# Shaping a nanobody against precorrin-2 dehydrogenase

The target is precorrin-2 dehydrogenase from Anaerovibrio, or possibly one domain of it: MGAAMYPINMRLEGQAAAVVGGGSVAYRKIKHLVAEKATVVVVAPRVLPEIEELMASGRVIWQKSTHEEFRWRYGAFRLVFAATDDFAANAEVCRQARAAGALVNSATEPKDCDFFVPAVIRQGELEMTVATGGSSPAFARLVKADMEKRYHPGVGEFLEWLGTARKELLKTVEGTQRRQKLWRQAMKQEIMDLILQGRMEQAKDEVRKEISGAGAESSDSTGGDQGKI

The starting binder is a nanobody: EVQLLESGGGLVQPGGSLRLSCAASGFTFGNLLMSWVRQAPGKGPEWVSAIIVIADLTDYADSVKGRFTISRDNSKNTLYLQMNSLRAEDTAVYYCAKSNKMGSGQYLYRGQGTLVTVSS

Predicted complex (target, then binder):
Amino acid sequence: MGAAMYPINMRLEGQAAAVVGGGSVAYRKIKHLVAEKATVVVVAPRVLPEIEELMASGRVIWQKSTHEEFRWRYGAFRLVFAATDDFAANAEVCRQARAAGALVNSATEPKDCDFFVPAVIRQGELEMTVATGGSSPAFARLVKADMEKRYHPGVGEFLEWLGTARKELLKTVEGTQRRQKLWRQAMKQEIMDLILQGRMEQAKDEVRKEISGAGAESSDSTGGDQGKI
Amino acid sequence: EVQLLESGGGLVQPGGSLRLSCAASGFTFGNLLMSWVRQAPGKGPEWVSAIIVIADLTDYADSVKGRFTISRDNSKNTLYLQMNSLRAEDTAVYYCAKSNKMGSGQYLYRGQGTLVTVSS
């Protein structure tokens, strides 16, 4: 995969995806799609028990049929995964699903793929992806592990807090440009260092100081007068 | 709370037609597998038809293919079953159901049912 790729975030909630296959490869695709709130139609004569368990989510529908029996409706699916171990079956699924307007991914032939799913790191609303263009999946896994260590779950918690602080700033400070300036001033490397060290309350305090200008007034020399913001 | 309310049943002569409706509430209709299941007196439940709503994919039991048509109106959150060329063996209580397996008479939820009687 040395070809140029255009990274996107695709909204899948309210969209349908199809996964052709009922084995372990299919299971991983289905699980990830369900986590993104897609409705998943699984096309296979048999499925693993783990896939049956996912049906309880209300987002997985089992179409108990072979790919040869299944009829593709134009526009029904945003994404289709050909996830069997049969090269010929996967190739035919990709051909049919693409003709029906879907973007397709093949488990067995990269040249048949319209898209690839990169390694994903997620901490709350923070999402990062790692793609190496196929040069080294092992290195991509190494980078993902390193980023997961560095960007621990507390980062997601801080981001959630930051969202609430932004809402408060909207209520208390008028002017879009003024608010933007305050946010740029508040979002500096010191904040990042604190949250990565797990020092959340200190990070919050630093953001509060920058938003209010209280940092300049936190010295005893100002007598409690707050900076105008 | 999920609620399914069937209507449109009644007495009809062989060869006649009926249209069943199912009003759904308590969930978003468009992302689901919806089914019609029927149960004749003294018999077990029998799958009739289903639609994968988001994909507009339908299927039918062999006994009703060509005679019955499943459809829906997402804006009204309503599922329909158009039944034509009715036969005596179609006599049953018809249930609207939320399912997760195409072609199965099993369901997650169902309504109270509506009775269809086909007799001369």

The site combines strands, loops and part of a helix on the target. The binder's CDR1 and CDR2 loops cover a largely hydrophobic patch that includes target Val41, Ile61, Phe70 and Phe77, while binder Asp56 forms a salt bridge with target Arg73. CDR3 makes backbone hydrogen bonds with target Trp62.

Residues are numbered sequentially along each chain, without an antibody numbering scheme. All structures here are generated by a model, and the effects on binding are predicted from those interfaces rather than measured.

## CDR3 beside the target strand

The first mutant, p.Gly103Asn, ranks about level with the starting design. Gly103 in CDR3 has no consistent partner, whereas asparagine hydrogen-bonds to the backbone of target Lys64. Such a bond may merely replace one to water, and the substitution is not kept.

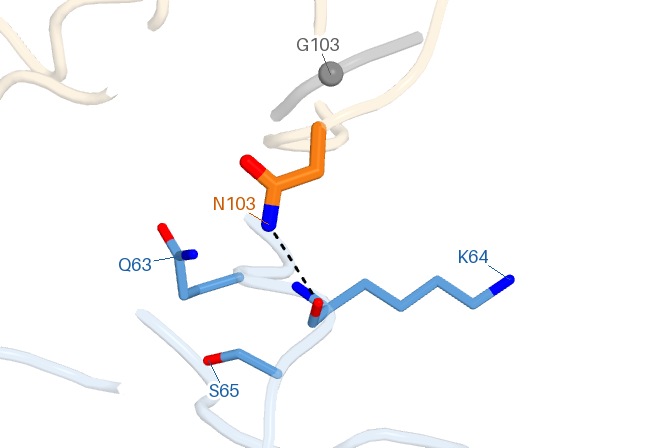
The p.Gly103Asn substitution near target Gln63, Lys64 and Ser65, with the old residue in gray, the new one in orange and target residues in blue. These views use one predicted model apiece and draw its polar contacts as dashes; the text counts only contacts that most of the models share.

## CDR2 and its surroundings

Pairing p.Ile54Lys in CDR2 with p.Ser99Thr in CDR3 brings a large predicted loss. Ile54 rests against target Gly14, Gln15, Ala16 and Thr39, while Ser99 has no regular contact. The mutant cannot be placed reliably on the target. Trading a hydrophobic contact for a charge is a plausible cause, but either substitution could contribute, and both are dropped.

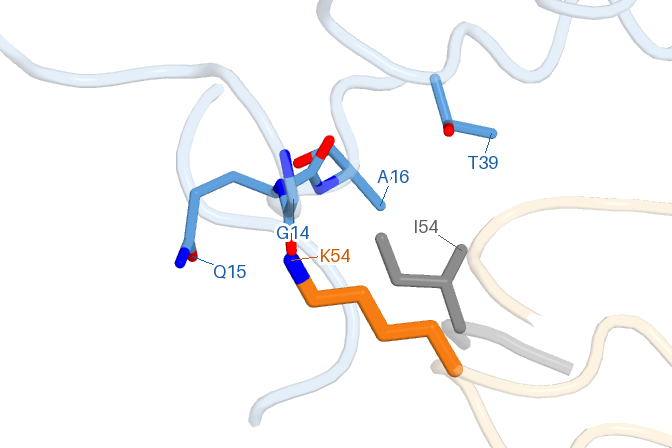
The p.Ile54Lys substitution, overlaid on the earlier pose, with target Gly14, Gln15, Ala16 and Thr39.

A mutant combining p.Gly30Asn, p.Ala55Val, p.Leu57Ile and p.Lys101Arg comes out ahead in the prediction and becomes the running best. In CDR2, Val55 keeps alanine's contact with target Phe77 and also reaches Ala76. Ile57 stays against target Phe70 and Phe77, though here it lacks leucine's contact with Arg73.

In CDR3, Lys101 lies against target Trp62, whereas arginine meets Met55 and forms a salt bridge with Glu52 on the target helix. Position 30 in CDR1 has no lasting contact either way. Fuller hydrophobic packing and the new charge pair may both help, but their contributions cannot be separated.

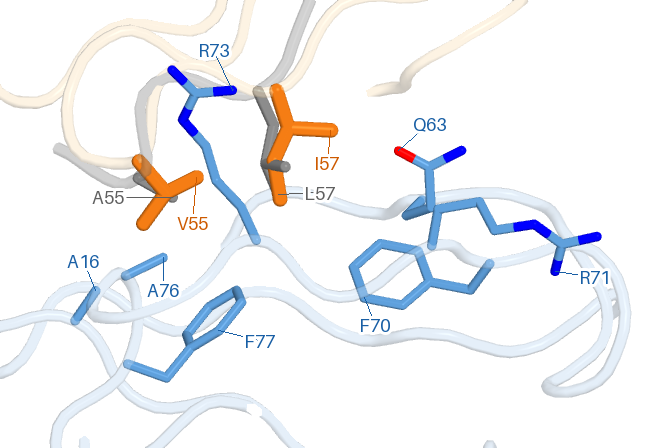
The p.Leu57Ile and p.Ala55Val substitutions among target residues including Phe70, Arg73, Ala76 and Phe77.

On this background, p.Ile54Lys alone ranks lower. Lysine hydrogen-bonds to the backbone of target Gly14 but gives up isoleucine's packing against Gln15, Ala16 and Thr39. A flexible, charged side chain seems a poor exchange for a compact nonpolar one, so Ile54 stays.

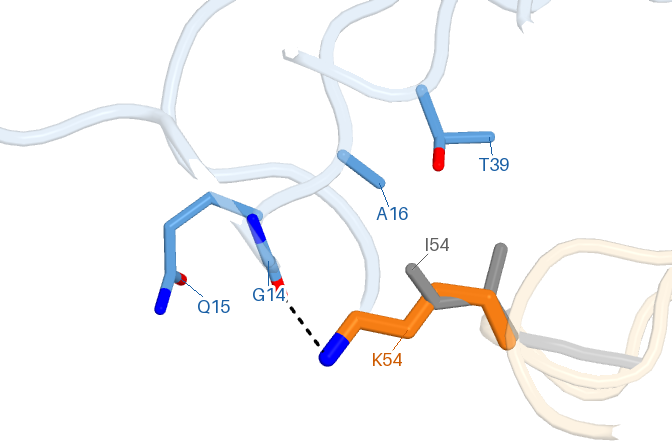
The p.Ile54Lys substitution beside target Gly14, Gln15, Ala16 and Thr39.

## CDR1 and CDR3 along target residues 61 to 64

With p.Leu33Val in CDR1, the modelled interface improves, and Val33 joins the running best. Leucine presses against target Ile61, which the shorter valine only grazes. Meanwhile, binder Met102 gains a backbone hydrogen bond with target Lys64. The smaller side chain may let CDR3 settle better against the strand, which would put the benefit away from the substitution itself.

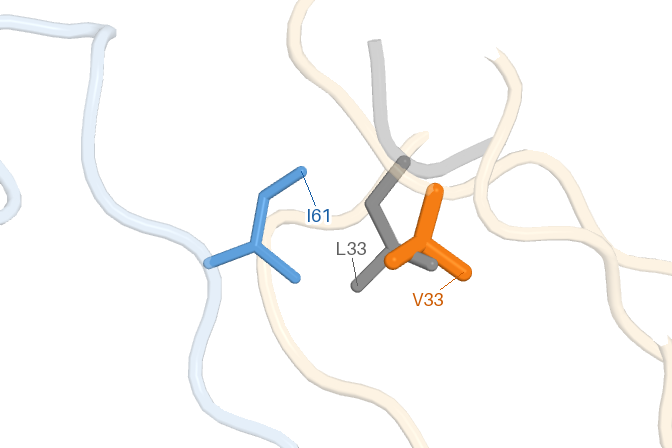
The p.Leu33Val substitution next to target Ile61.

Together, p.Val33Trp, p.Asp56Asn, p.Arg101Trp and p.Gly103Lys are predicted to destabilize the complex severely. No dependable pose emerges, so only the old contacts offer clues. The mutant removes the charges that pair Asp56 with target Arg73 and Arg101 with target Glu52, and it adds bulk near target Ile61 and a positive charge near target Lys64. Any of these could hurt, and none is carried forward.

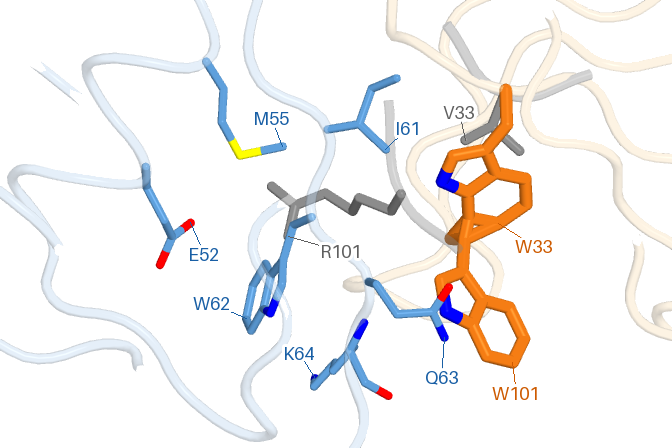
The p.Arg101Trp and p.Val33Trp substitutions, overlaid on the earlier pose, near target Glu52, Met55, Ile61 and Trp62.

Tried on the current running best, p.Gly103Asn leaves the prediction essentially unchanged. Glycine brushes target Lys64, and asparagine only skims Gln63 and Lys64. Elsewhere, the hydrogen bonds from binder Asn31 to target Thr39 and from binder Met102 to target Lys64 disappear, as does the packing of binder Ile54 against target Ala16. The contacts do not explain why these losses cost so little. The running best is unchanged.

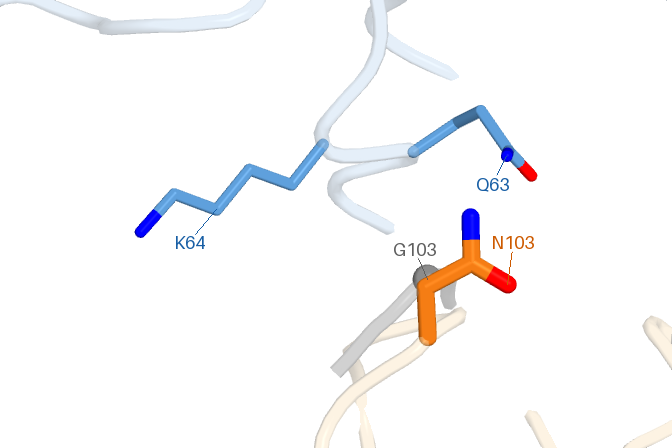
The p.Gly103Asn substitution beside target Gln63 and Lys64.

## The tip of CDR2

The p.Val55Pro mutant falls far behind in the prediction and is set aside. Valine nestles against target Ala76 and Phe77, but with proline the binder's position is uncertain. Proline restricts the backbone and removes its amide hydrogen, which may distort this turn.

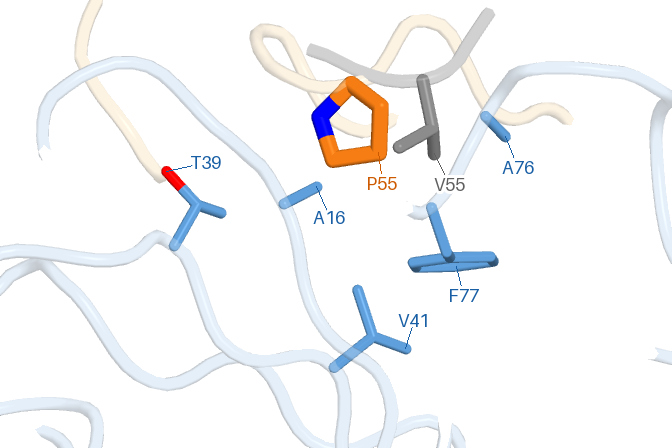
The p.Val55Pro substitution with target Ala16, Thr39, Val41, Ala76 and Phe77.

Combining p.Ile54Tyr with p.Met102Glu gives a large predicted loss, and neither is retained. In the running best, Ile54 contacts target Ala16 and Thr39, while Met102 in CDR3 lies against target Gln63 and bonds through its backbone to Trp62 and Lys64. The mutant has no trustworthy placement. The tyrosine ring may be too bulky, or glutamate may be a poor stand-in for methionine's nonpolar surface.

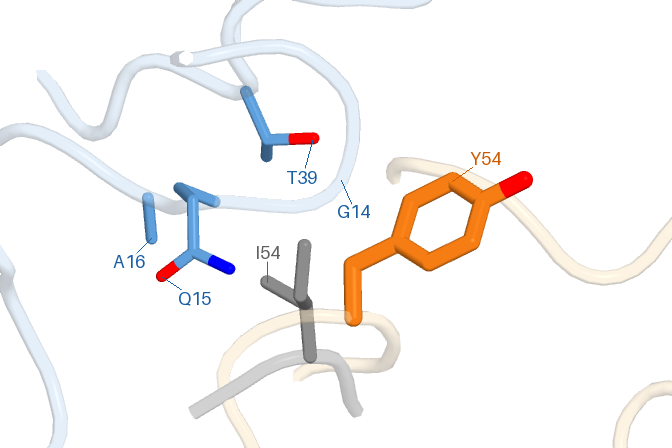
The p.Ile54Tyr substitution near target Gly14, Gln15, Ala16 and Thr39.

With p.Val55Ile, the modelled interface deteriorates sharply. Isoleucine keeps the contacts with target Ala76 and Phe77 and adds Ala16, while binder Leu32 picks up target Gly58 and Ile61. However, binder Ile54 loses target Ala16, binder Ile57 loses target Phe70, and binder Asn31 no longer bonds to target Thr39. One extra carbon appears enough to shift the neighbours, so valine remains.

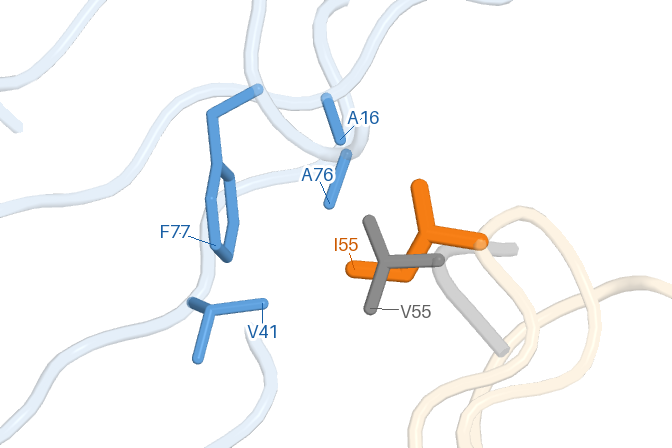
The p.Val55Ile substitution among target Ala16, Val41, Ala76 and Phe77.

## CDR3 near target Lys64

The pair p.Gly103Asn and p.Gly105Pro is predicted to stabilize the complex, and both enter the running best. Where glycine only brushes target Lys64, Asn103 packs against it and hydrogen-bonds to its backbone. Binder Met102 gives up its own bond to that residue, and binder Leu32 gains contact with target Ile61.

Position 105 has no stable target contact as glycine or proline. Yet Asn103 alone makes no clear difference on this same background, so the proline matters, perhaps by stiffening the loop. Whether it would help without the asparagine is untested.

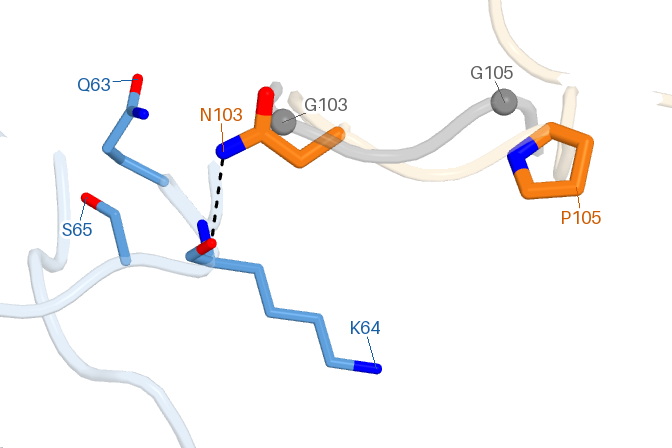
The p.Gly103Asn and p.Gly105Pro substitutions with target Gln63, Lys64 and Ser65.

## CDR2 against target Ala76 and Phe77

The p.Val55Tyr mutant ranks far lower and is discarded. Valine's fit against target Ala76 and Phe77 gives way to a complex with no reliable arrangement. Together with the proline and isoleucine results, this suggests a spot with little tolerance for extra bulk or an altered backbone.

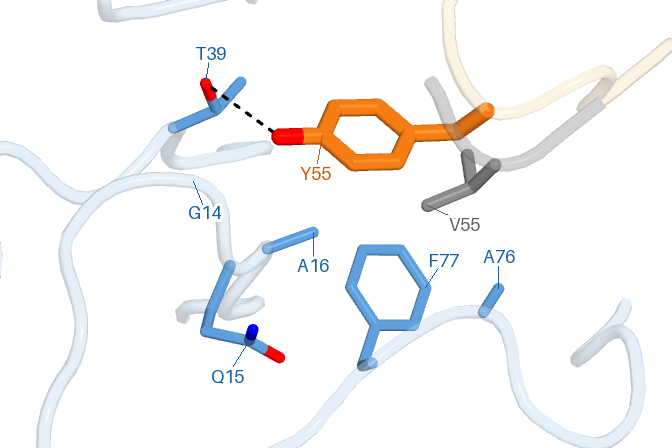
The p.Val55Tyr substitution near target residues including Ala16, Thr39, Ala76 and Phe77.

## The asparagines of CDR3 and CDR1

A mutant carrying p.Asn100Gln and p.Asn103Val comes out behind in the prediction. Gln100 preserves the contact with target Met55 and the backbone bond to Trp62. Val103, whose side chain cannot hydrogen-bond, keeps only a faint contact with target Lys64, and binder Leu32 loses target Ile61. Position 103 looks the likelier cause, though it is not isolated here. Both asparagines stay.

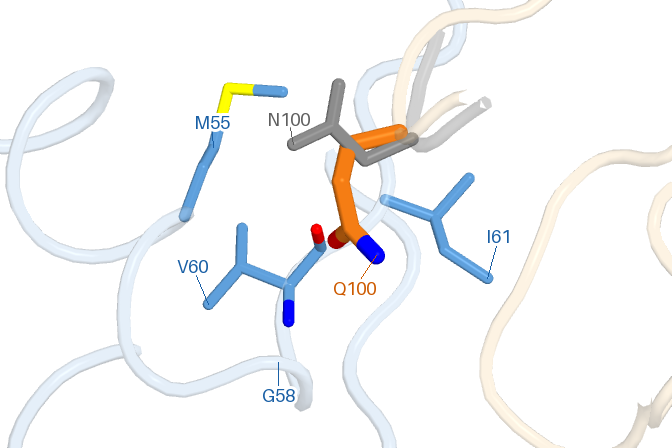
The p.Asn100Gln substitution beside target Met55, Gly58, Val60 and Ile61.

In CDR1, p.Asn31Asp yields no clear predicted gain or loss. Asn31 makes only glancing contact with target Thr39, Gly58 and Ile61, and aspartate has no consistent partner. The position seems to contribute little in this design, and the substitution is not adopted.

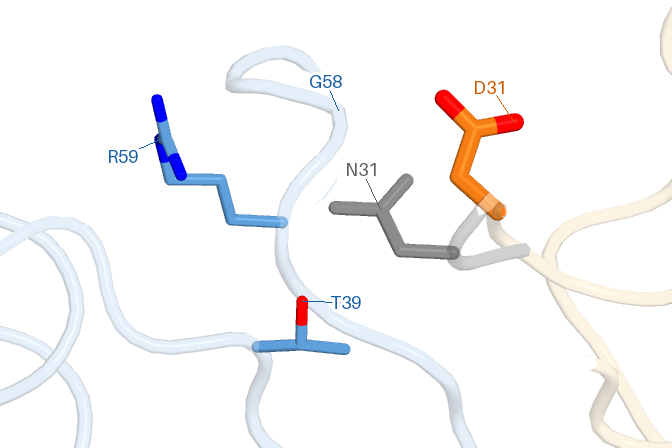
The p.Asn31Asp substitution near target Thr39, Gly58 and Arg59.

## The whole interface

The best design overall has this sequence: EVQLLESGGGLVQPGGSLRLSCAASGFTFNNLVMSWVRQAPGKGPEWVSAIIVIVDITDYADSVKGRFTISRDNSKNTLYLQMNSLRAEDTAVYYCAKSNRMNSPQYLYRGQGTLVTVSS

It carries p.Gly30Asn, p.Leu33Val, p.Ala55Val, p.Leu57Ile, p.Lys101Arg, p.Gly103Asn and p.Gly105Pro. It ranks far higher than the start and its interface is predicted with confidence, although real binding remains untested.

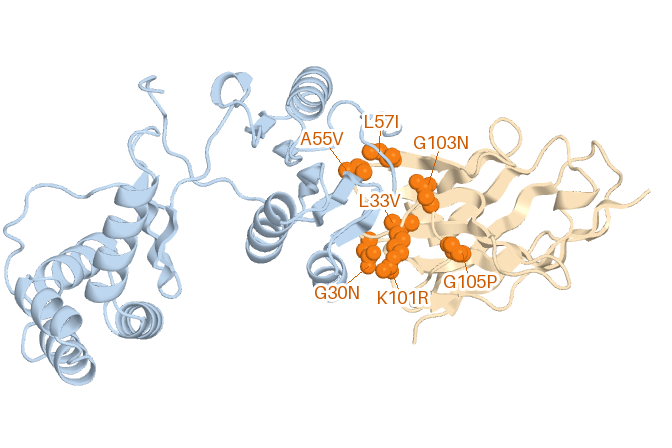
The final complex, with the target in pale blue, the binder in pale orange and side chains that differ from the start as orange spheres.

The predictions favor aliphatic side chains of closely matched size over the hydrophobic patch. Binder Leu32, Val33 and Ile52 gather around target Ile61, binder Ile54 meets target Thr39, and binder Val55 and Ile57 cover target Phe77. Complementary charges accompany this packing, with binder Asp56 facing target Arg73 and binder Arg101 facing target Glu52.

In CDR3, the favored design pairs the backbones of Asn100 and Met102 with target Trp62, and offers target Lys64 a hydrogen-bonding Asn103, with Pro105 nearby. The predictions argue against lysine at position 54 and against proline or larger side chains in place of Val55. Tyrosine at 54, glutamate at 102, valine at 103 and removal of the salt bridges also look risky, though that evidence comes only from combined substitutions.